# Design review: an antibody Fv against a bacterial monooxygenase

Target, a bacterial monooxygenase: MTTVLLQIDFPSQGPWKEEMSQAYAGLARQIADEPGLLWKIWTEDEAQGIAGGVYLFTDRTHAQDYLTRHEARLAGFGVTDIRARILDVNFPLSAQTQAPVR

Starting Fv: VH: EVQLVQSGAEVKKPGESLKISCKGSGYKFSVYLIGWVRQMPGKGLEWMGIIILGNGDIRYSPSFQGQVTISADKSITTAYLQWSSLKASDTAMYYCARIPPGFPEEFLHWGQGTLVTVSS VL: DIVMTQTPLSSPVTLGQPASISCRSSQSLDEKMLALLIYWLQQRPGQPPRLLIYEGSNRASGVPDRFSGSGAGTDFTLKISRVEAEDVGVYYCMQILNLQLTFGGGTKVEIK

Folding the sequences together gives this model.
């Protein structure tokens, strides 16, 4: 099995920063228990109205399963224009730049 | 624990105004959504609309657009449902429901209901 | 606008026997996505509704394993494997899409 990176971003009206951290603490605990997830970096850009995350998964199957569920949640909340990519990790190059891929 | 407590039962006459409330406690209220649901006597559930507490945006069901006003006061963690002129057909049980962002198993925590009776 | 069509309207059941409730969505999204937008509610007599099943097949906290949800295409099913007296009430399917909530018409489960 080969680790993969999931990139997601989407338009958002907030919340941002500390309010985002408080509002999504419960979801973050749920995501921390996601099958196959190694870590997630939560991303935000208030000026452009973009929210999202970068995830490292143990394999593509787990990443795809999560993406499908997360897209459904986002659709339920009226989020459109979701950009998502599941990408292979170039381990030798990533290791040289001290990426937390292991 | 999360609670939604609604204002008490109301008996009104046609043409009167009414504002009922739904007060949340046990969580930060500012980023949740509060929805309102009508249940006419002996009938099913009907969605009326939702207010997004973070920015104040309101999404009405097409059936209820222009018929009621949904609002909120974040400082006291309370959402409101309001009529300017009640009709007998507004006689129903009204529920509020909380929709937390991104945590589906806590989805739709319900208030106890407010019975509104409108009769001559 | 989405329509949720629920059958049967009434399901009288002998204690300990199964019950099956069907729901059809008029929404034509991708099949996997649509299944994940389906929720089931239980409303016991005189009580507010409560969540039974979320995202098509997941039981909410405290819901007994005799309740199960499934579905394919636009058709979804709630099953109660062995109906108990406490299961009397009205069951609703529900869909949420773009902050629009749509309820089925309800199915009354009662003991005969």
């Amino acid at each position: 099995m080969t680790t993969v990176l999931l990139q997601i971003d989407f338009p958002s009206q907030g919340p941002w920063k500390e309010e985002m951290s408080q509002a999504y603490a419960g979801l973050a605990r749920q995501i921390a228990d996601e099958p196959g997830l190694l870590w997630k970096i939560w991303t935000e850009d208030e000026a452009q109205g973009i929210a999202g995350g970068v995830y490292l998964f143990t394999d593509r199957t787990h990443a795809q399963d999560y993406l499908t569920r997360h897209e459904a949640r986002l659709a339920g909340f009226g989020v459109t224009d979701i950009r998502a990519r599941i990408l292979d990790v170039n381990f030798p190059l990533s290791a040289q730049t001290q990426a937390p891929v292991r | 624990e999360v609670q939604l407590v609604q204002s008490g039962a109301e008996v009104k006459k046609p043409g009167e105004s009414l504002k009922i409330s739904c007060k949340g406690s046990g969580y930060k209220f500012s980023v949740y959504l509060i929805g309102w649901v009508r249940q006419m006597p002996g009938k099913g559930l009907e969605w009326m609309g939702i207010i997004i507490l973070g920015n104040g945006d309101i999404r009405y069901s097409p059936s209820f657009q222009g018929q009621v006003t949904i609002s909120a006061d974040k400082s006291i963690t309370t959402a409101y449902l309001q009529w300017s002129s009640l009709k007998a057909s507004d006689t129903a049980m009204y529920y509020c429901a909380r929709i937390p962002p991104g945590f589906p198993e806590e989805f739709l925590h319900w208030g106890q209901g407010t019975l509104v009776t409108v009769s001559s | 606008d989405i329509v949720m069509t629920q059958t049967p309207l009434s399901s009288p059941v002998t204690l300990g026997q199964p019950a099956s409730i069907s729901c059809r969505s008029s929404q034509s999204l991708d099949e996997k996505m649509l299944a994940l937008l389906i929720y089931w509610l239980q409303q016991r007599p005189g009580q507010p509704p409560r969540l039974l099943i979320y995202e098509g097949s997941n039981r909410a906290s405290g819901v007994p394993d005799r309740f199960s949800g499934s579905g394919a295409g636009t058709d979804f099913t709630l099953k109660i494997s062995r109906v108990e007296a406490e299961d009397v009430g009205v069951y609703y399917c529900m869909q949420i899409l773009n902050l629009q909530l749509t309820f089925g018409g309800g199915t009354k489960v009662e003991i005969k």

The site spans two helical stretches of the target, Glu19 to Gln30 and Thr68 to Phe77, along with loop residues Gln13 to Pro15 and Gly78. Nothing here is measured: all structures and outcomes are computed predictions.

Numbering is sequential along each chain and follows no antibody scheme. Each round is compared with the parent, the best design up to that point, and only substitutions described as kept carry forward.

## The light-chain loops and CDR-H3

Round 1 makes light-chain p.Leu99Asp in CDR-L3. The starting Fv cannot be placed reliably on the target, so the leucine's contacts are unknown. The variant is predicted to underperform the parent in binding. Its placement is also uncertain, leaving no structural explanation.

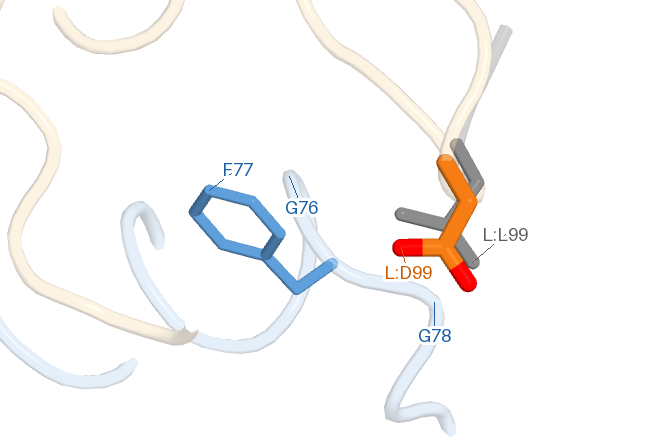
Light-chain p.Leu99Asp with target Gly76, Phe77 and Gly78, showing the old side chain in gray, the new one in orange and target residues in blue. Only one of the repeated predictions is pictured each time, with dashes for its possible hydrogen bonds; only those that persist from model to model count as bonds in the text.

Round 2 makes light-chain p.Leu37Phe in CDR-L1, again with no known contacts for the leucine. Relative to the parent, it is expected to bind worse. Neither complex is modelled confidently enough to say why.

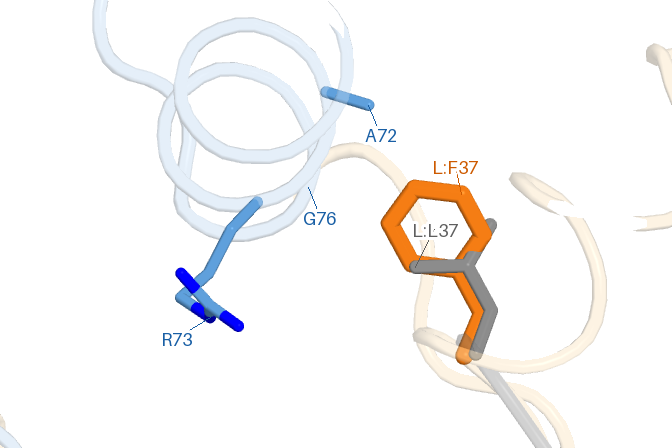
Light-chain p.Leu37Phe with target Ala72, Arg73 and Gly76, the old binder laid onto the new pose.

Round 3 makes heavy-chain p.Phe103Asp, replacing a CDR-H3 ring whose partners are likewise undefined. After this substitution, the Fv is predicted to hold the target more tightly, and it is kept. The aspartate only grazes target Ala23, so direct contact does little to explain the gain.

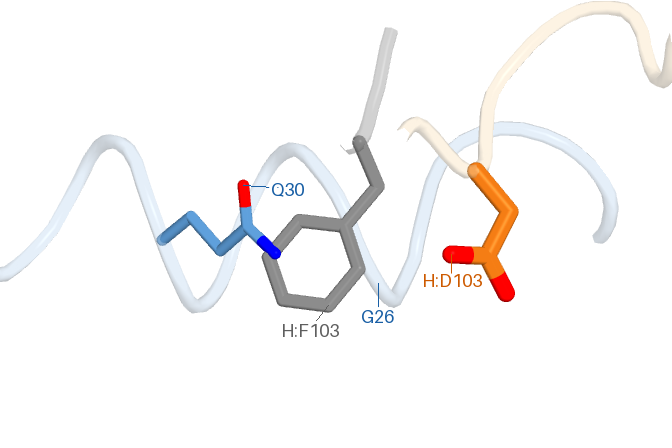
Heavy-chain p.Phe103Asp with target Gly26 and Gln30.

## CDR-L1 and CDR-H3 along the target helices

Round 4 makes light-chain p.Leu36Tyr in CDR-L1, where leucine rests on target Arg69 and Ala72. Predicted affinity goes sharply up, and the substitution is kept. Tyrosine retains both partners and reaches Thr68, while light-chain Met33 gains target Glu71. Heavy-chain Phe29 leaves target Gln22 and Ala23, and heavy-chain Val31 takes up Ala23. The broad ring probably covers the helix better and reseats the Fv.

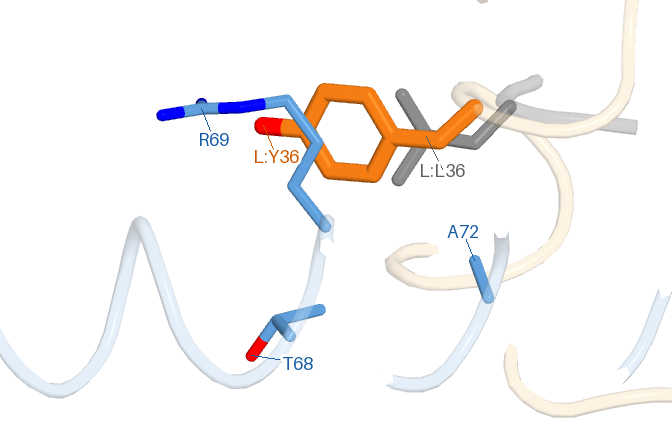
Light-chain p.Leu36Tyr with target Thr68, Arg69 and Ala72.

Round 5 makes heavy-chain p.Pro101Tyr + p.Gly102Leu in CDR-H3. The proline lies against target Phe77 and has a backbone hydrogen bond to Arg73, while the glycine bonds backbone to backbone with target Leu27. The pair is predicted to underperform the parent by a wide margin. Tyrosine still meets Phe77 and leucine contacts target Phe10, Tyr24 and Leu74, but both hydrogen bonds disappear and the CDR-H1 contacts shift. The added bulk plausibly displaces the loop, though this round cannot apportion the effect.

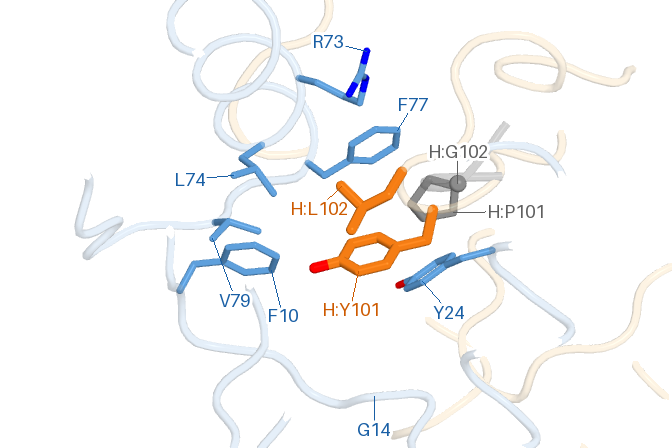
Heavy-chain p.Pro101Tyr + p.Gly102Leu with target residues including Phe10, Tyr24, Leu74 and Phe77, the old binder laid onto the new pose.

Round 6 makes heavy-chain p.Gly102Arg alone, at the glycine bonded to target Leu27. Relative to the parent, it is expected to bind far worse. The Fv no longer has a dependable placement, perhaps because a long, charged side chain cannot fit where the backbones meet.

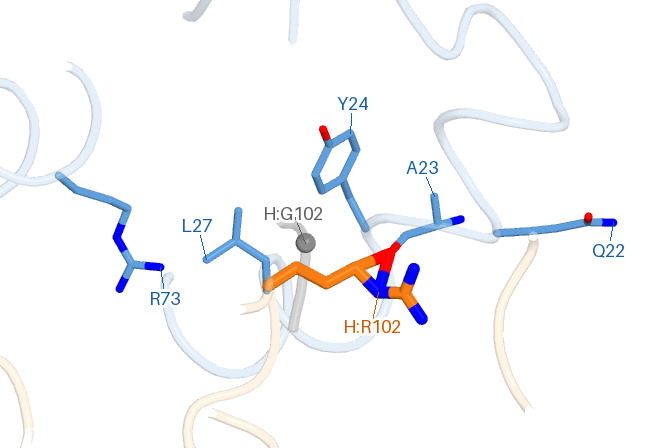
Heavy-chain p.Gly102Arg with target Gln22, Ala23, Tyr24, Leu27 and Arg73.

Round 7 makes heavy-chain p.Pro100Glu, at a CDR-H3 proline that just brushes target Arg73. Afterward, the modelled hold is about as tight as the parent's. Glutamate finds no lasting partner, so its charge apparently gains nothing from that arginine.

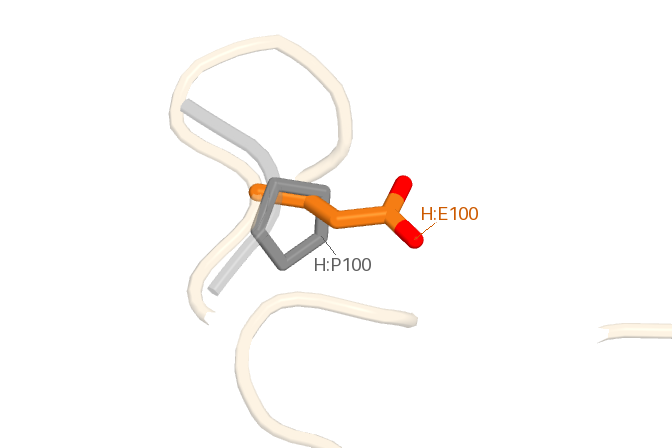
Heavy-chain p.Pro100Glu, with no target residue close enough to draw.

Round 8 makes light-chain p.Tyr36Ser, removing the ring that covers target Thr68, Arg69 and Ala72. Predicted affinity goes down. Serine retains only Arg69, heavy-chain Pro101 loses target Phe77, and the Met33 and Val31 contacts gained by the Fv in round 4 vanish. This supports the idea that a large side chain here helps seat both chains.

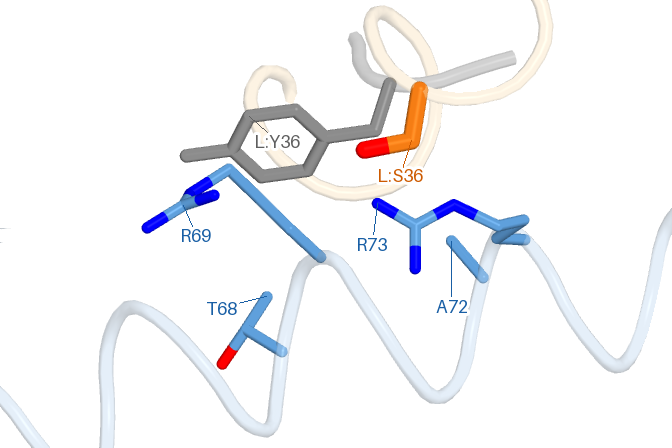
Light-chain p.Tyr36Ser with target Thr68, Arg69, Ala72 and Arg73.

Round 9 makes heavy-chain p.Gly102Ala, adding a methyl group at the backbone contact with target Leu27. This variant is predicted to fall far short of the parent in binding. The hydrogen bond survives and alanine meets target Tyr24, but heavy-chain Pro104 comes off Leu27. Since alanine, arginine and the leucine-containing pair all fare poorly, the loop probably needs glycine's small size or backbone freedom.

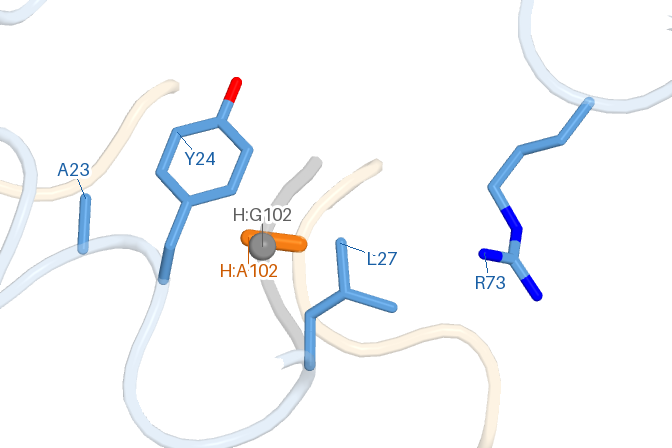
Heavy-chain p.Gly102Ala with target Ala23, Tyr24, Leu27 and Arg73.

## The helix end at target Phe77

Round 10 makes light-chain p.Ile96Phe in CDR-L3, where isoleucine sits against target Gly76. Relative to the parent, it is expected to bind better, and it is kept. Phenylalanine spans Gly76 and Phe77, and heavy-chain Leu33 also reaches Phe77, although light-chain Asn98 loses its packing on target Gly78. A flat ring likely suits the exposed glycine backbone and its aromatic neighbor.

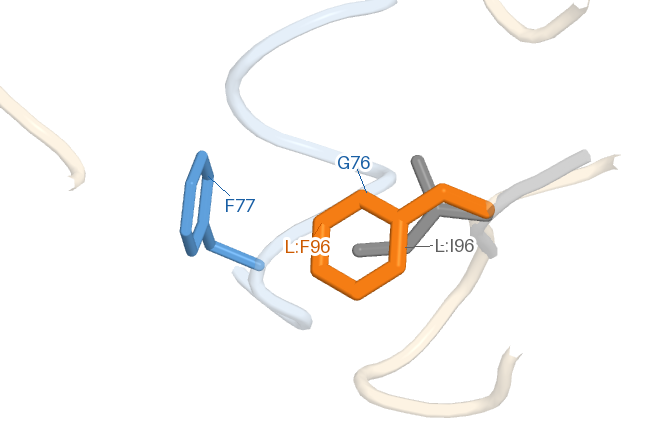
Light-chain p.Ile96Phe with target Gly76 and Phe77.

Round 11 makes heavy-chain p.Ile99Gly + light-chain p.Leu97Gly, removing CDR-H3 and CDR-L3 side chains that contact target Phe77 and Ala75, respectively. After both, the predicted hold is much looser, and no reliable pose remains. Lost hydrophobic packing and floppier loops are plausible causes, but neither substitution is tested alone.

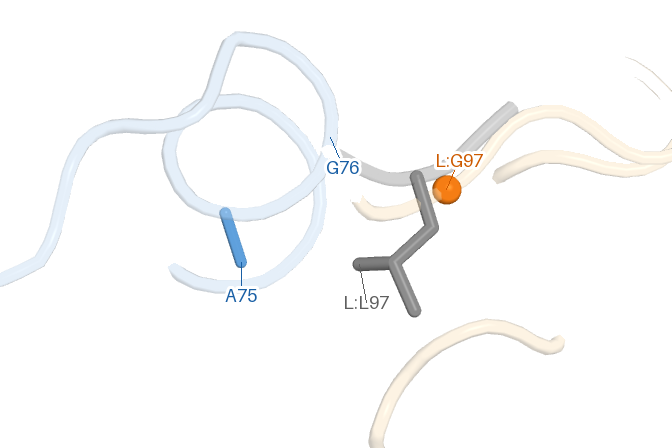
Light-chain p.Leu97Gly with target Ala75 and Gly76.

## The heavy-chain rim

Round 12 makes heavy-chain p.Lys28Ile in CDR-H1, where lysine lightly touches target Glu19 and Gln22. The variant is predicted to match the parent in binding. Isoleucine makes no persistent contact, suggesting that this position contributes little in this parent.

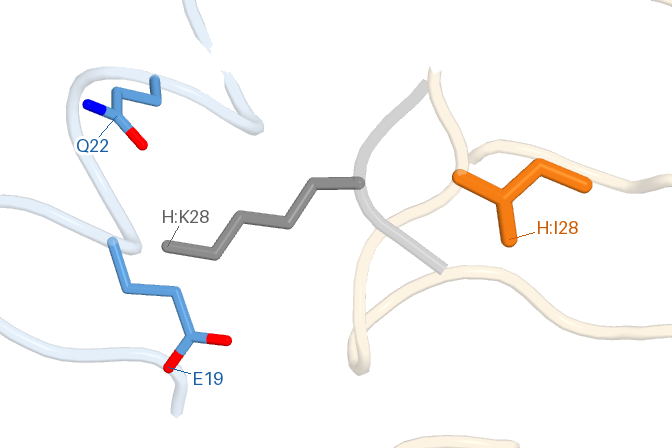
Heavy-chain p.Lys28Ile with target Glu19 and Gln22.

Round 13 makes heavy-chain p.Pro100Leu, at a proline that now has no stable target partner. Relative to the parent, it is expected to bind about the same. Leucine also stays clear of the target, which probably explains why it is as neutral as glutamate.

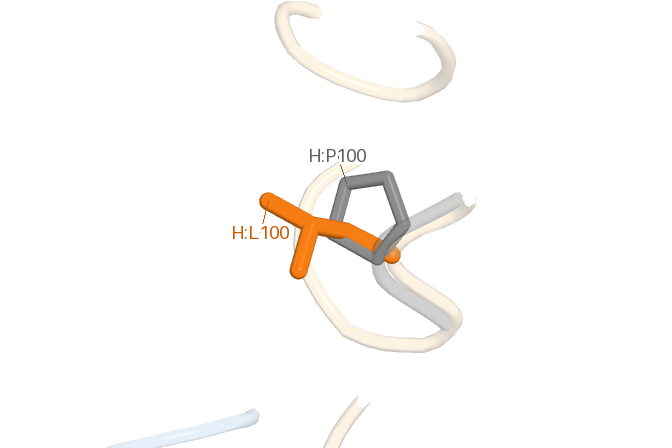
Heavy-chain p.Pro100Leu, with no target residue near enough to show.

Round 14 makes heavy-chain p.Gly54Ile + p.Pro100Ala, in CDR-H2 and CDR-H3, where neither old residue consistently touches the target. Predicted affinity goes up, and both are kept. Isoleucine lies along target Gln13, Gly14 and Pro15, while alanine skims Phe77. Heavy-chain Lys28 gains a salt bridge to target Glu19, whereas light-chain Tyr36 loses target Thr68 and light-chain Tyr54 loses its hydrogen bond to target Gln30. The new loop packing is a plausible reason, but neither substitution can be credited separately.

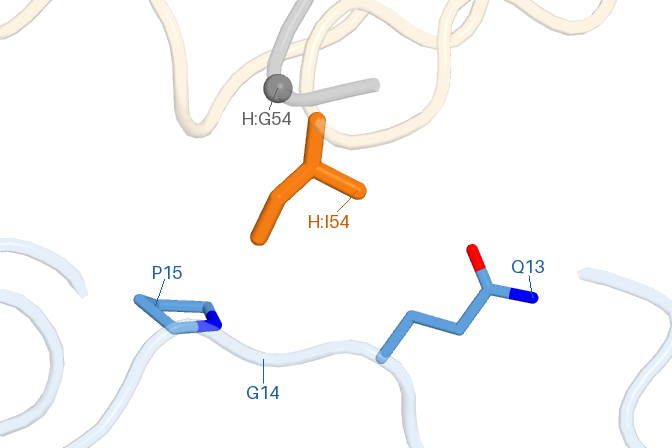
Heavy-chain p.Gly54Ile with target Gln13, Gly14 and Pro15.

## CDR-H3 and the light chain across the central site

Round 15 makes heavy-chain p.Asp103Gly + light-chain p.Leu37Tyr. The aspartate grazes target Ala23, Gly26 and Leu27, and the leucine rests on target Ala72. After the pair, the Fv is predicted to hold on more loosely. Glycine brushes only Ala23, tyrosine adds target Ala75, and heavy-chain Pro101 loses target Tyr24. A ring at light-chain position 37 may fit poorly, as round 2 also suggests, but a more flexible CDR-H3 could equally be responsible.

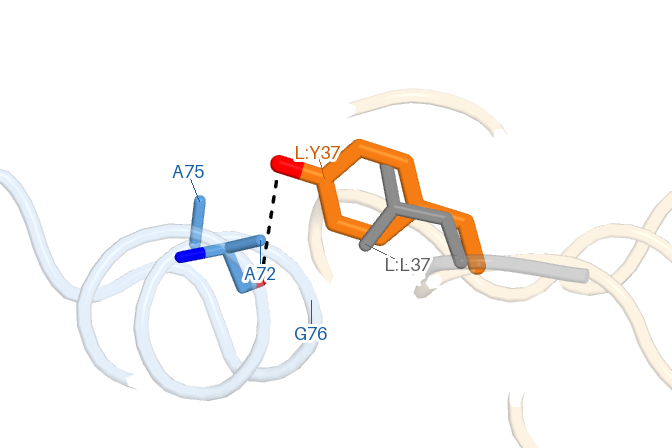
Light-chain p.Leu37Tyr with target Ala72, Ala75 and Gly76.

Round 16 makes light-chain p.Phe96Ala, removing the ring over target Gly76 and Phe77. The variant is predicted to underperform the parent greatly. Alanine scarcely reaches Gly76, heavy-chain Leu33 and Ile99 lose Phe77, and heavy-chain Pro101 loses target Tyr24. A new salt bridge from light-chain Glu55 to target Arg73 does not compensate. The ring appears to brace a hydrophobic cluster shared by both chains.

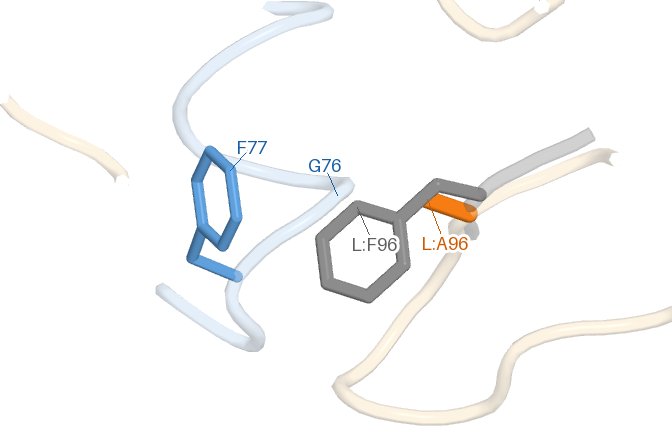
Light-chain p.Phe96Ala with target Gly76 and Phe77.

Round 17 makes heavy-chain p.Pro101Ile, where proline contacts target Tyr24 and Phe77 and has its backbone hydrogen bond to Arg73. Relative to the parent, expected binding is about the same. Isoleucine meets both rings without the hydrogen bond, suggesting that nonpolar packing matters more here.

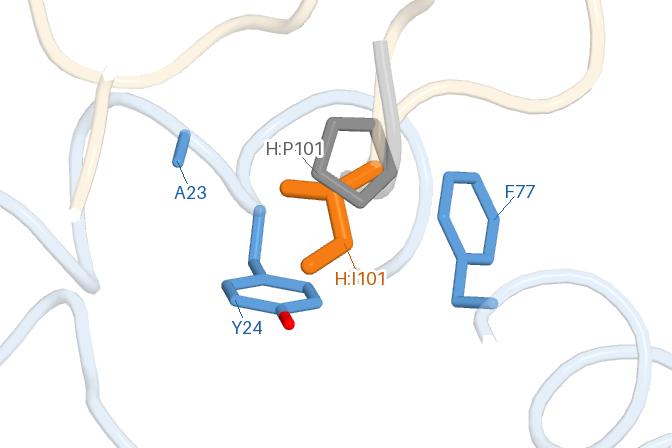
Heavy-chain p.Pro101Ile with target Ala23, Tyr24 and Phe77.

Round 18 makes light-chain p.Tyr36Phe, taking the hydroxyl off the ring that lies on target Arg69 and Ala72. Afterward, the Fv is predicted to hold on about as tightly as the parent. Phenylalanine retains only Arg69, and light-chain Glu55 gains a hydrogen bond to target Gln30. Set beside leucine and serine, this points to the ring as the useful feature, with the hydroxyl dispensable.

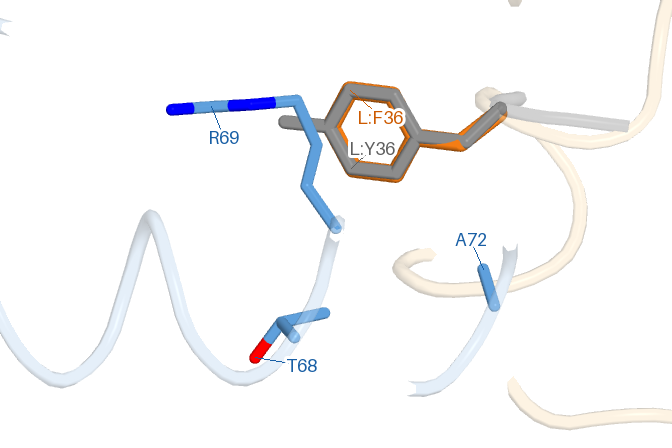
Light-chain p.Tyr36Phe with target Thr68, Arg69 and Ala72.

## The whole interface

The best design in the series comes from round 14. It carries heavy-chain p.Gly54Ile + p.Pro100Ala + p.Phe103Asp and light-chain p.Leu36Tyr + p.Ile96Phe. Its interface is confidently modelled, and it is predicted to bind far better than the starting Fv.

Final Fv: VH: EVQLVQSGAEVKKPGESLKISCKGSGYKFSVYLIGWVRQMPGKGLEWMGIIILINGDIRYSPSFQGQVTISADKSITTAYLQWSSLKASDTAMYYCARIAPGDPEEFLHWGQGTLVTVSS VL: DIVMTQTPLSSPVTLGQPASISCRSSQSLDEKMLAYLIYWLQQRPGQPPRLLIYEGSNRASGVPDRFSGSGAGTDFTLKISRVEAEDVGVYYCMQFLNLQLTFGGGTKVEIK

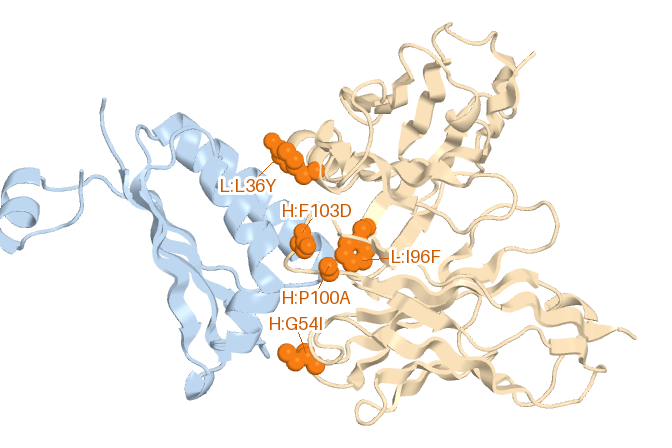
The final complex, with the target in pale blue, the Fv in pale orange and side chains that differ from the start as orange spheres.

The predictions favor a hydrophobic enclosure around target Phe77, formed by light-chain Phe96 and Leu99 with heavy-chain Leu33, Ile99, Pro101 and Phe107. At light-chain position 96, phenylalanine ranks above isoleucine and far above alanine, while heavy-chain position 101 accepts proline or isoleucine. Alongside, light-chain Leu97 covers target Ala75, and the backbone of light-chain Asn98 and Leu99 hydrogen-bonds to the helix end at target Ala75 and Gly76.

They also favor an aromatic ring at light-chain position 36 against target Arg69, glycine at heavy-chain position 102 against the backbone of target Leu27, and aspartate over phenylalanine at heavy-chain position 103. Heavy-chain Ile54 on the target's Gln13 to Pro15 loop is favored together with heavy-chain Ala100, a position that otherwise tolerates varied side chains.

The predictions argue against any side chain at heavy-chain position 102, small residues at light-chain positions 36 and 96, and stripping heavy-chain Ile99 and light-chain Leu97 together. With less certainty, they also disfavor aspartate at light-chain position 99 and aromatic rings at light-chain position 37.